Researcher: A phenylalanine near the start of the target chain nestles between two binder helices. The target is Arabidopsis chloroplastic PsbQ-like protein 3: SSSANAADFFNFGAPPPEPERTVELAQEGLRKNAENIKRIKEIMIEKKLWKEGGKELRRSASNMKQDFYLIIQAKPPKDRPLFRSLYSSLFNSITKMDYAARDGDETKVLEYYINIVAILDDIFPRI

The starting minibinder has 91 residues: SKEVELEVKALEEIALSLIEIVRKHLEPETADYFANMLRDFLVDALDADTPEKVSKLIKKLEKIIEEILKKGDFEQARRYLEFLRRLRASR

Folding the sequences together gives this model.
Amino acid sequence: SSSANAADFFNFGAPPPEPERTVELAQEGLRKNAENIKRIKEIMIEKKLWKEGGKELRRSASNMKQDFYLIIQAKPPKDRPLFRSLYSSLFNSITKMDYAARDGDETKVLEYYINIVAILDDIFPRI
Amino acid sequence: SKEVELEVKALEEIALSLIEIVRKHLEPETADYFANMLRDFLVDALDADTPEKVSKLIKKLEKIIEEILKKGDFEQARRYLEFLRRLRASR
């Protein structure tokens, strides 16, 4: 059978490192996208733009995941399980909001948005 | 252990590289789909400190790459998949 180890991966040379996004920029990005979710919720409920809002929600979530990963990576390892739990809670709730929007269910969209805000209120003082 | 740390680092580098590949070559919505999966993978990798956790990560990343390869024939992704299969077999 063939054999490999992780050191062989690095023997081919890594590409040059790209400029790193700072934790400060990641925190700012997370805040900006949190505000964008509020705007998306308003578009969904007020204008009934369910498909357009869902698209924007998924894009904001993708950007937030990138920023939140960088924030967690910067935390001491002992603190990472807490932030991973908050990460899961946040993005599970965003996914539920997206599904509610596909059903055109205003009540559920608002309920999940309120939960998202509560989770973000828990996240922002800690980062 | 040092072996576990090197394995996790390799998995992280592969995931980051795959995000760049999908964003460069796939339609934006499809690229976002895979990037989201790979970002969740990267967060899981931050807590991987045992051989058992690493084994689960290897299998998960193989599955993600297999799905990516259904969307396009990416030479680098195939090379990553072959490497991961060999890494898992050597365990």
């Amino acid at each position: 059978s063939s054999s490999a180890n992780a050191a062989d991966f690095f023997n081919f040379g890594a590409p040059p490192p790209e400029p790193e996004r700072t934790v400060e920029l990641a925190q700012e990005g997370l805040r900006k996208n949190a505000e964008n979710i509020k705007r998306i919720k308003e578009i969904m409920i007020e204008k009934k733009l369910w498909k357009e809002g869902g698209k924007e929600l998924r894009r904001s979530a993708s950007n937030m995941k990138q920023d939140f990963y960088l924030i967690i990576q910067a935390k001491p390892p002992k603190d990472r399980p807490l932030f991973r739990s908050l990460y899961s809670s946040l993005f599970n709730s965003i996914t539920k909001m997206d599904y509610a929007a596909r059903d055109g269910d205003e009540t559920k969209v608002l309920e999940y948005y309120i939960n998202i805000v509560a989770i973000l209120d828990d996240i922002f003082p800690r980062i | 252990s040092k072996e576990v740390e090197l394995e996790v680092k390799a998995l992280e580098e592969i995931a980051l590289s795959l995000i760049e590949i999908v964003r460069k070559h796939l339609e934006p919505e499809t690229a976002d789909y895979f990037a989201n999966m790979l970002r969740d993978f990267l967060v899981d990798a931050l807590d991987a400190d045992t051989p058992e956790k690493v084994s689960k990560l290897i299998k998960k990343l193989e599955k993600i790459i297999e799905e990516i390869l259904k969307k396009g024939d990416f030479e680098q992704a195939r090379r990553y998949l072959e490497f991961l299969r060999r890494l898992r077999a050597s365990r």

Modeller: All structures and binding outcomes here are computational predictions, not laboratory measurements. Each variant makes replacements in the baseline, the best binder so far.

Researcher: Is binding diminished in the p.Val43Phe variant?

Modeller: Yes, predicted binding is greatly diminished. Val43, on binder helix 2, fits against the target's Tyr69, Arg84 and Tyr87. With phenylalanine, the binder finds no reliable placement, perhaps because the ring is too bulky. Valine stays.

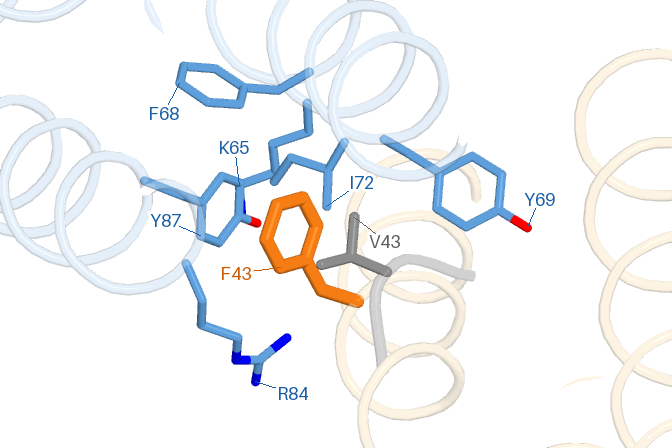
Binder p.Val43Phe, old side chain gray and new orange, with target residues including Tyr69, Arg84 and Tyr87 in blue. In every panel, a dashed line is a polar contact in that particular model; the text goes by what most predictions agree on, which may be fewer bonds.

Researcher: Does p.Phe83Ile impair binding?

Modeller: No, modelled binding is left intact. On helix 4, isoleucine keeps the contact with target Phe9 and trades target Asn5 for Phe12, so a ring seems unnecessary. The baseline is unchanged.

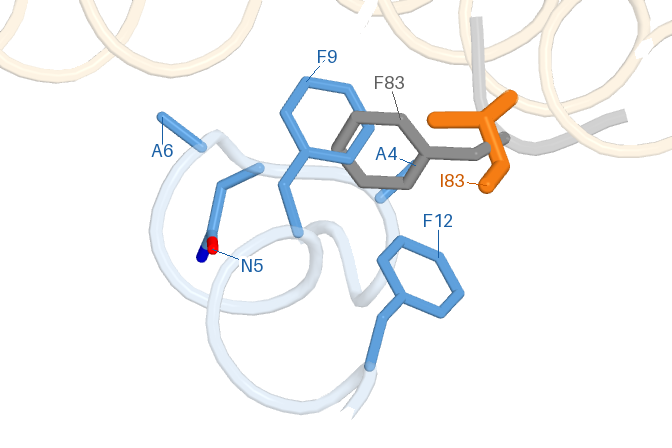
Binder p.Phe83Ile beside target Asn5, Phe9 and Phe12.

Researcher: Does binding get worse or better with p.Lys9Glu?

Modeller: Far worse, the prediction says. Lys9, on binder helix 1, lies against target Phe10. The glutamate variant has no dependable docking arrangement, so its contacts cannot tell us why. We keep lysine.

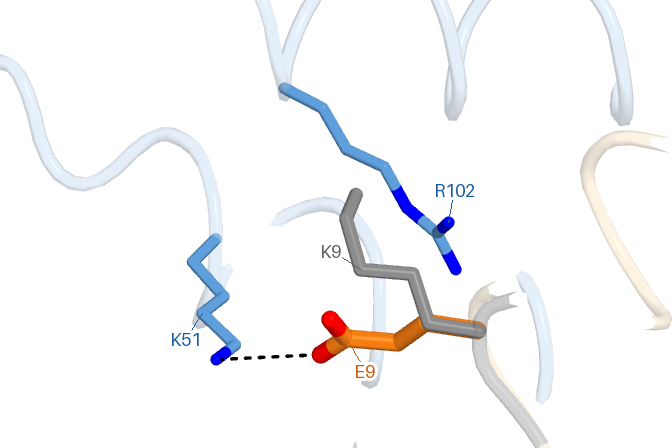
Binder p.Lys9Glu, with the old binder overlaid on the new pose, and target Lys51 and Arg102.

Researcher: If we make p.Glu20Arg, do we lose affinity?

Modeller: No, we gain predicted affinity. Glu20, on binder helix 1, sits near target Glu18, another negative charge. Arginine packs against that residue and forms a salt bridge, plausibly relieving repulsion. This becomes the baseline.

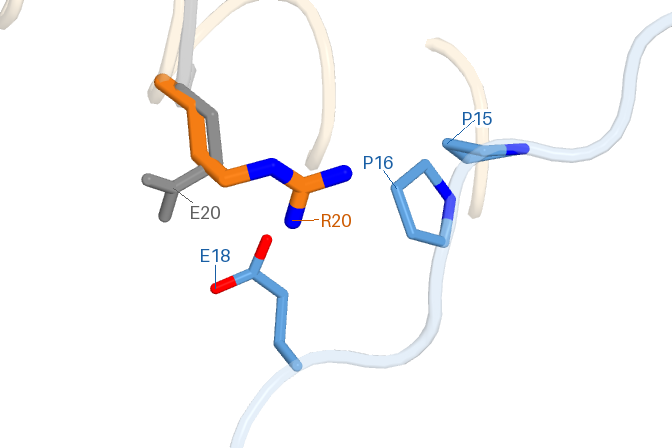
Binder p.Glu20Arg beside target Pro15, Pro16 and Glu18.

Researcher: Does p.Glu13Tyr weaken binding?

Modeller: No, it slightly strengthens computed binding. This helix 1 glutamate touches target Phe9 and Pro15. Tyrosine also reaches the target's Phe10, Ala14, Pro16 and Pro17, and hydrogen-bonds to the Pro15 backbone. Aromatic rings pack well against proline, which may explain the gain, although binder Leu6 loses its contacts. Tyrosine is carried forward.

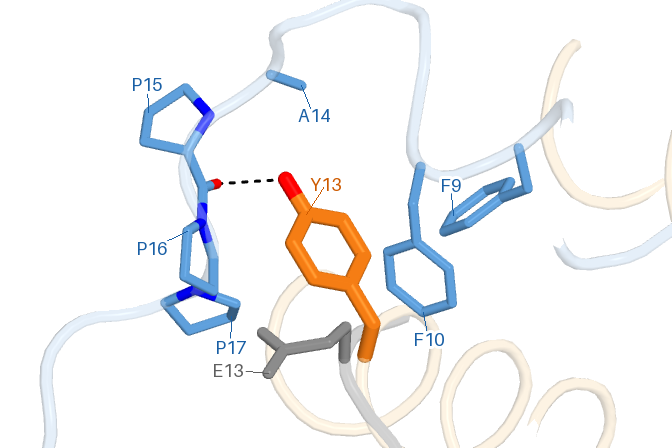
Binder p.Glu13Tyr with target Phe9, Phe10 and Ala14 through Pro17.

Researcher: Is binding diminished with p.Lys9Ala?

Modeller: No, it is predicted to be undiminished. Alanine still touches target Phe10, suggesting that lysine's length and charge are dispensable. The baseline stands.

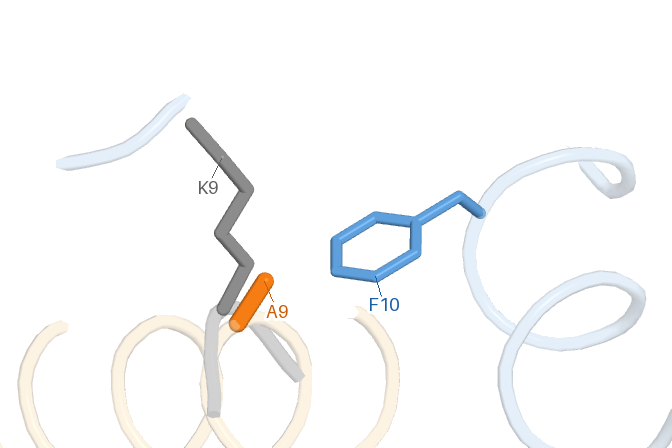
Binder p.Lys9Ala beside target Phe10.

Researcher: Does p.Lys9Glu + p.Leu46Met impair binding?

Modeller: Yes, modelled binding is impaired. Glutamate retains target Phe10, and methionine, on helix 2, retains target Tyr69, Ile72 and Gln73, but binder Tyr13 loses target Pro16 and Pro17. Glutamate is suspect given its earlier result, though methionine's share is unknown. Neither is kept.

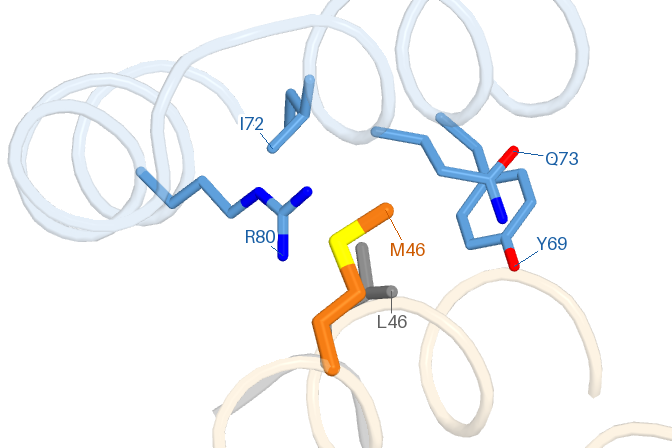
Binder p.Leu46Met among target Tyr69, Ile72 and Gln73.

Researcher: Is binding worse or better with p.Asp32Asn + p.Asp47Glu?

Modeller: Most likely neither, by the prediction. Both helix 2 positions lose salt bridges. Asparagine swaps the bridge to target Arg59 for hydrogen bonds to target Ser62 and the Arg58 backbone. Glutamate gives up the bridge to target Arg84 but packs against it and Pro81. The new contacts may compensate; the aspartates stay.

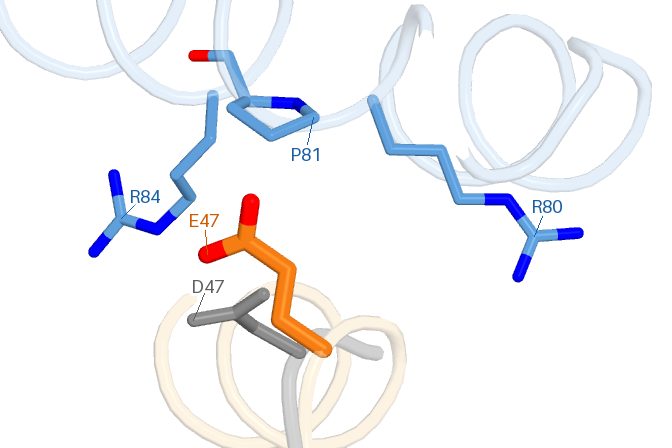
Binder p.Asp47Glu beside target Arg80, Pro81 and Arg84.

Researcher: If we make p.Arg20Lys + p.Asp44Glu, do we lose affinity?

Modeller: No, expected affinity is kept. Binder Arg20 rests on target Pro17 in this baseline, whereas lysine only grazes target Glu18. On helix 2, glutamate loses the salt bridge that binder Asp44 makes with target Arg84. Neither lost contact looks essential, though binder Leu6 regains packing that may offset them. The baseline holds.

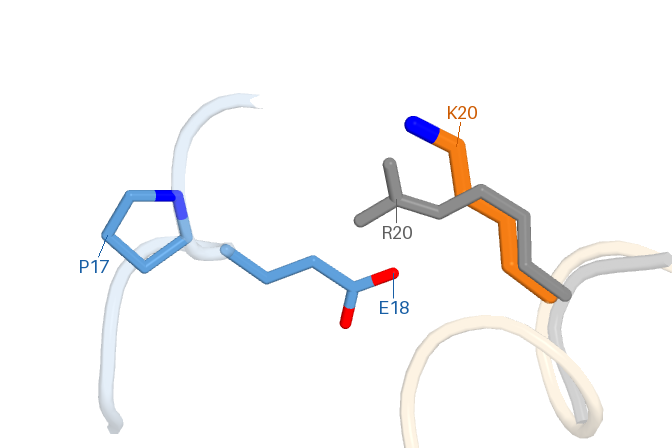
Binder p.Arg20Lys near target Pro17 and Glu18.

Researcher: Does p.Arg39Asp + p.Leu46Trp weaken binding?

Modeller: Yes, predicted binding falls sharply. On helix 2, aspartate loses arginine's hydrogen bond to target Gln66, while still touching it and Lys65. Tryptophan keeps leucine's partners and adds target Arg84. Charge reversal, crowding or both could be responsible, and the pair is dropped.

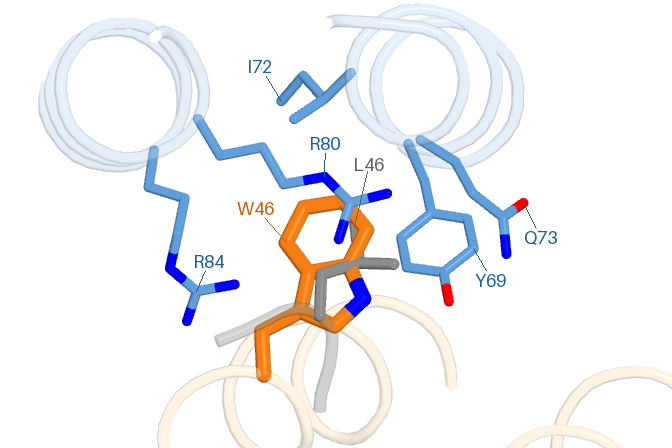
Binder p.Leu46Trp among target Tyr69, Ile72, Gln73 and Arg84.

Researcher: Is binding diminished in the p.Asn36Gly variant?

Modeller: No, modelled binding is greatly enhanced. Asn36, on binder helix 2, presses against target Ser62 and Lys65, which glycine scarcely reaches. Binder Asp32 now packs against target Ser62, and binder Leu46 gains a backbone hydrogen bond with target Arg80. Glycine usually costs helix stability, but removing the side chain may let the surfaces settle closer. This is the new baseline.

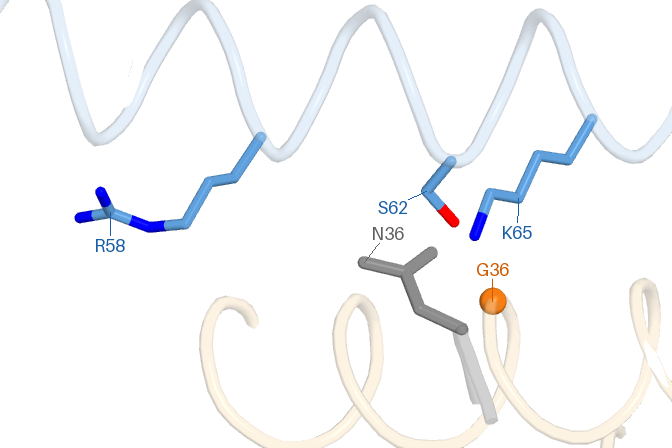
Binder p.Asn36Gly facing target Arg58, Ser62 and Lys65.

Researcher: Does p.Arg20Met impair binding?

Modeller: No, computed binding is left intact. Here arginine touches target Glu18 and hydrogen-bonds to the target's Pro16 backbone, while methionine only skims that loop. Since a neutral residue does about as well, the earlier gain probably comes mainly from removing glutamate's negative charge. Arginine stays.

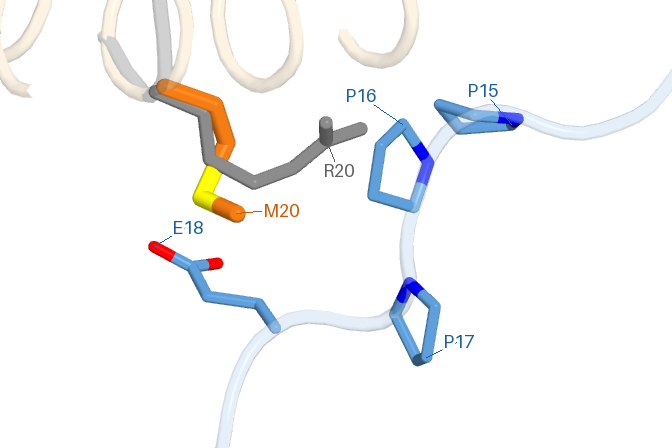
Binder p.Arg20Met alongside target Pro15 through Glu18.

Researcher: Does binding get worse or better with p.Lys9His + p.Asp32His?

Modeller: Worse, according to the prediction. Binder His9 still meets target Phe10. Binder His32 touches target Arg59 and Ser62 but lacks aspartate's salt bridge. The asparagine variant tolerates losing that bridge, so its loss alone is a doubtful explanation, and neither histidine can be singled out. Both are set aside.

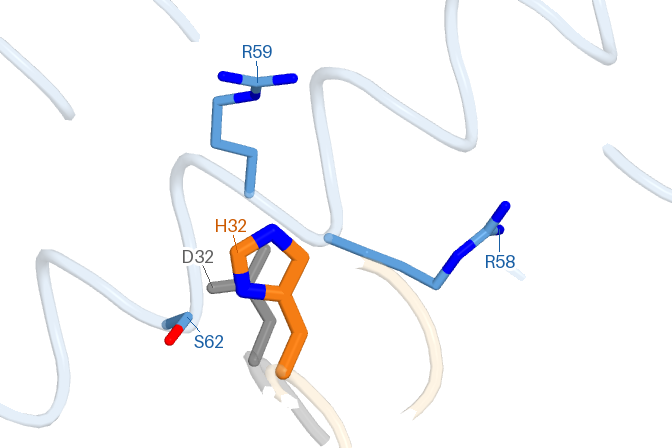
Binder p.Asp32His beside target Arg58, Arg59 and Ser62.

Researcher: If we make p.Lys9Ala + p.Ile19Val, do we lose affinity?

Modeller: No, predicted affinity rises, and both replacements are kept. Alanine maintains the contact with target Phe10, while position 19, on binder helix 1, has no consistent target contact before or after. Binder Asp32 gains a backbone hydrogen bond with target Ser62, and binder Asp40 adds packing against target Lys65. Alanine alone is neutral on an earlier baseline and valine is never isolated, so the cause remains unclear.

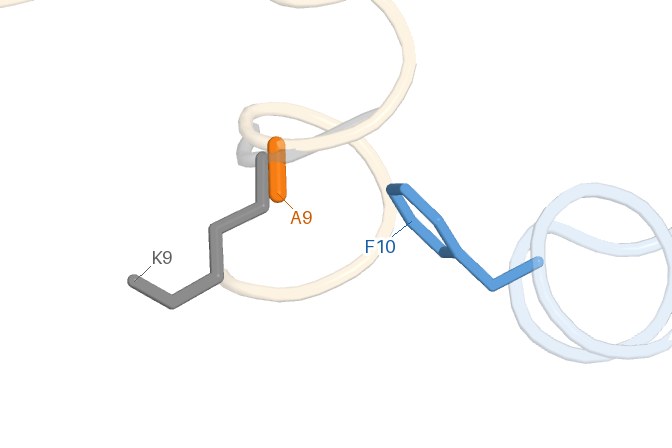
Binder p.Lys9Ala next to target Phe10.

Researcher: Does p.Arg39Tyr weaken binding?

Modeller: No, modelled binding looks unaffected. Tyrosine gives up arginine's salt bridge with target Glu20 but preserves packing against target Lys65, Gln66 and Tyr69, suggesting that covering this patch matters more than positive charge. The baseline keeps arginine.

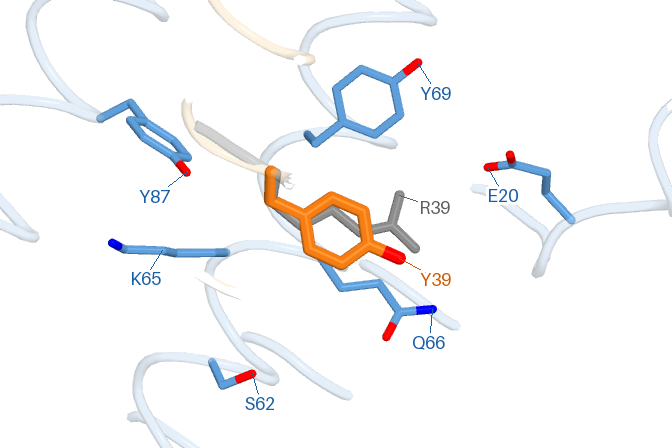
Binder p.Arg39Tyr with target Glu20, Lys65, Gln66 and Tyr69.

Researcher: Which design is best overall?

Modeller: The one carrying p.Lys9Ala + p.Glu13Tyr + p.Ile19Val + p.Glu20Arg + p.Asn36Gly. It has a confidently modelled interface and is predicted to bind far better than the start: SKEVELEVAALEYIALSLVRIVRKHLEPETADYFAGMLRDFLVDALDADTPEKVSKLIKKLEKIIEEILKKGDFEQARRYLEFLRRLRASR

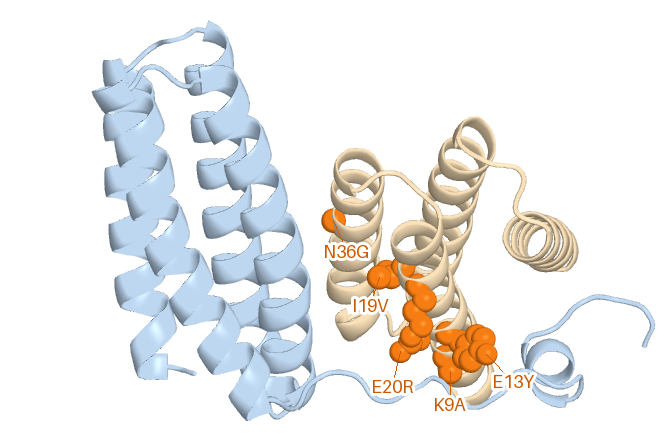
The whole final complex, target pale blue and binder pale orange, with side chains that differ from the start as orange spheres.

Researcher: What does this target want from a binder?

Modeller: The predictions favor hydrophobic cover for target Phe9, supplied by binder Ala10, Ile14, Tyr80 and Phe83, with binder Tyr13 extending along the proline-rich loop. At binder position 9, alanine or lysine suits target Phe10. Binder position 20, facing target Glu18, accepts a positive or neutral side chain.

Along binder helix 2, they favor glycine at 36, a large side chain such as arginine or tyrosine at 39, and aliphatic Val43 and Leu46 against target Tyr69. Binder Asp32, Asp40, Asp44 and Asp47 complement the target's Arg59, Lys65 and Arg84, although several of those bridges appear dispensable.

They argue against glutamate at binder positions 9 and 20 and a bulky ring at 43. Aspartate at 39 with tryptophan at 46 is also disfavored, as are histidines at 9 and 32, though each is judged only as a pair.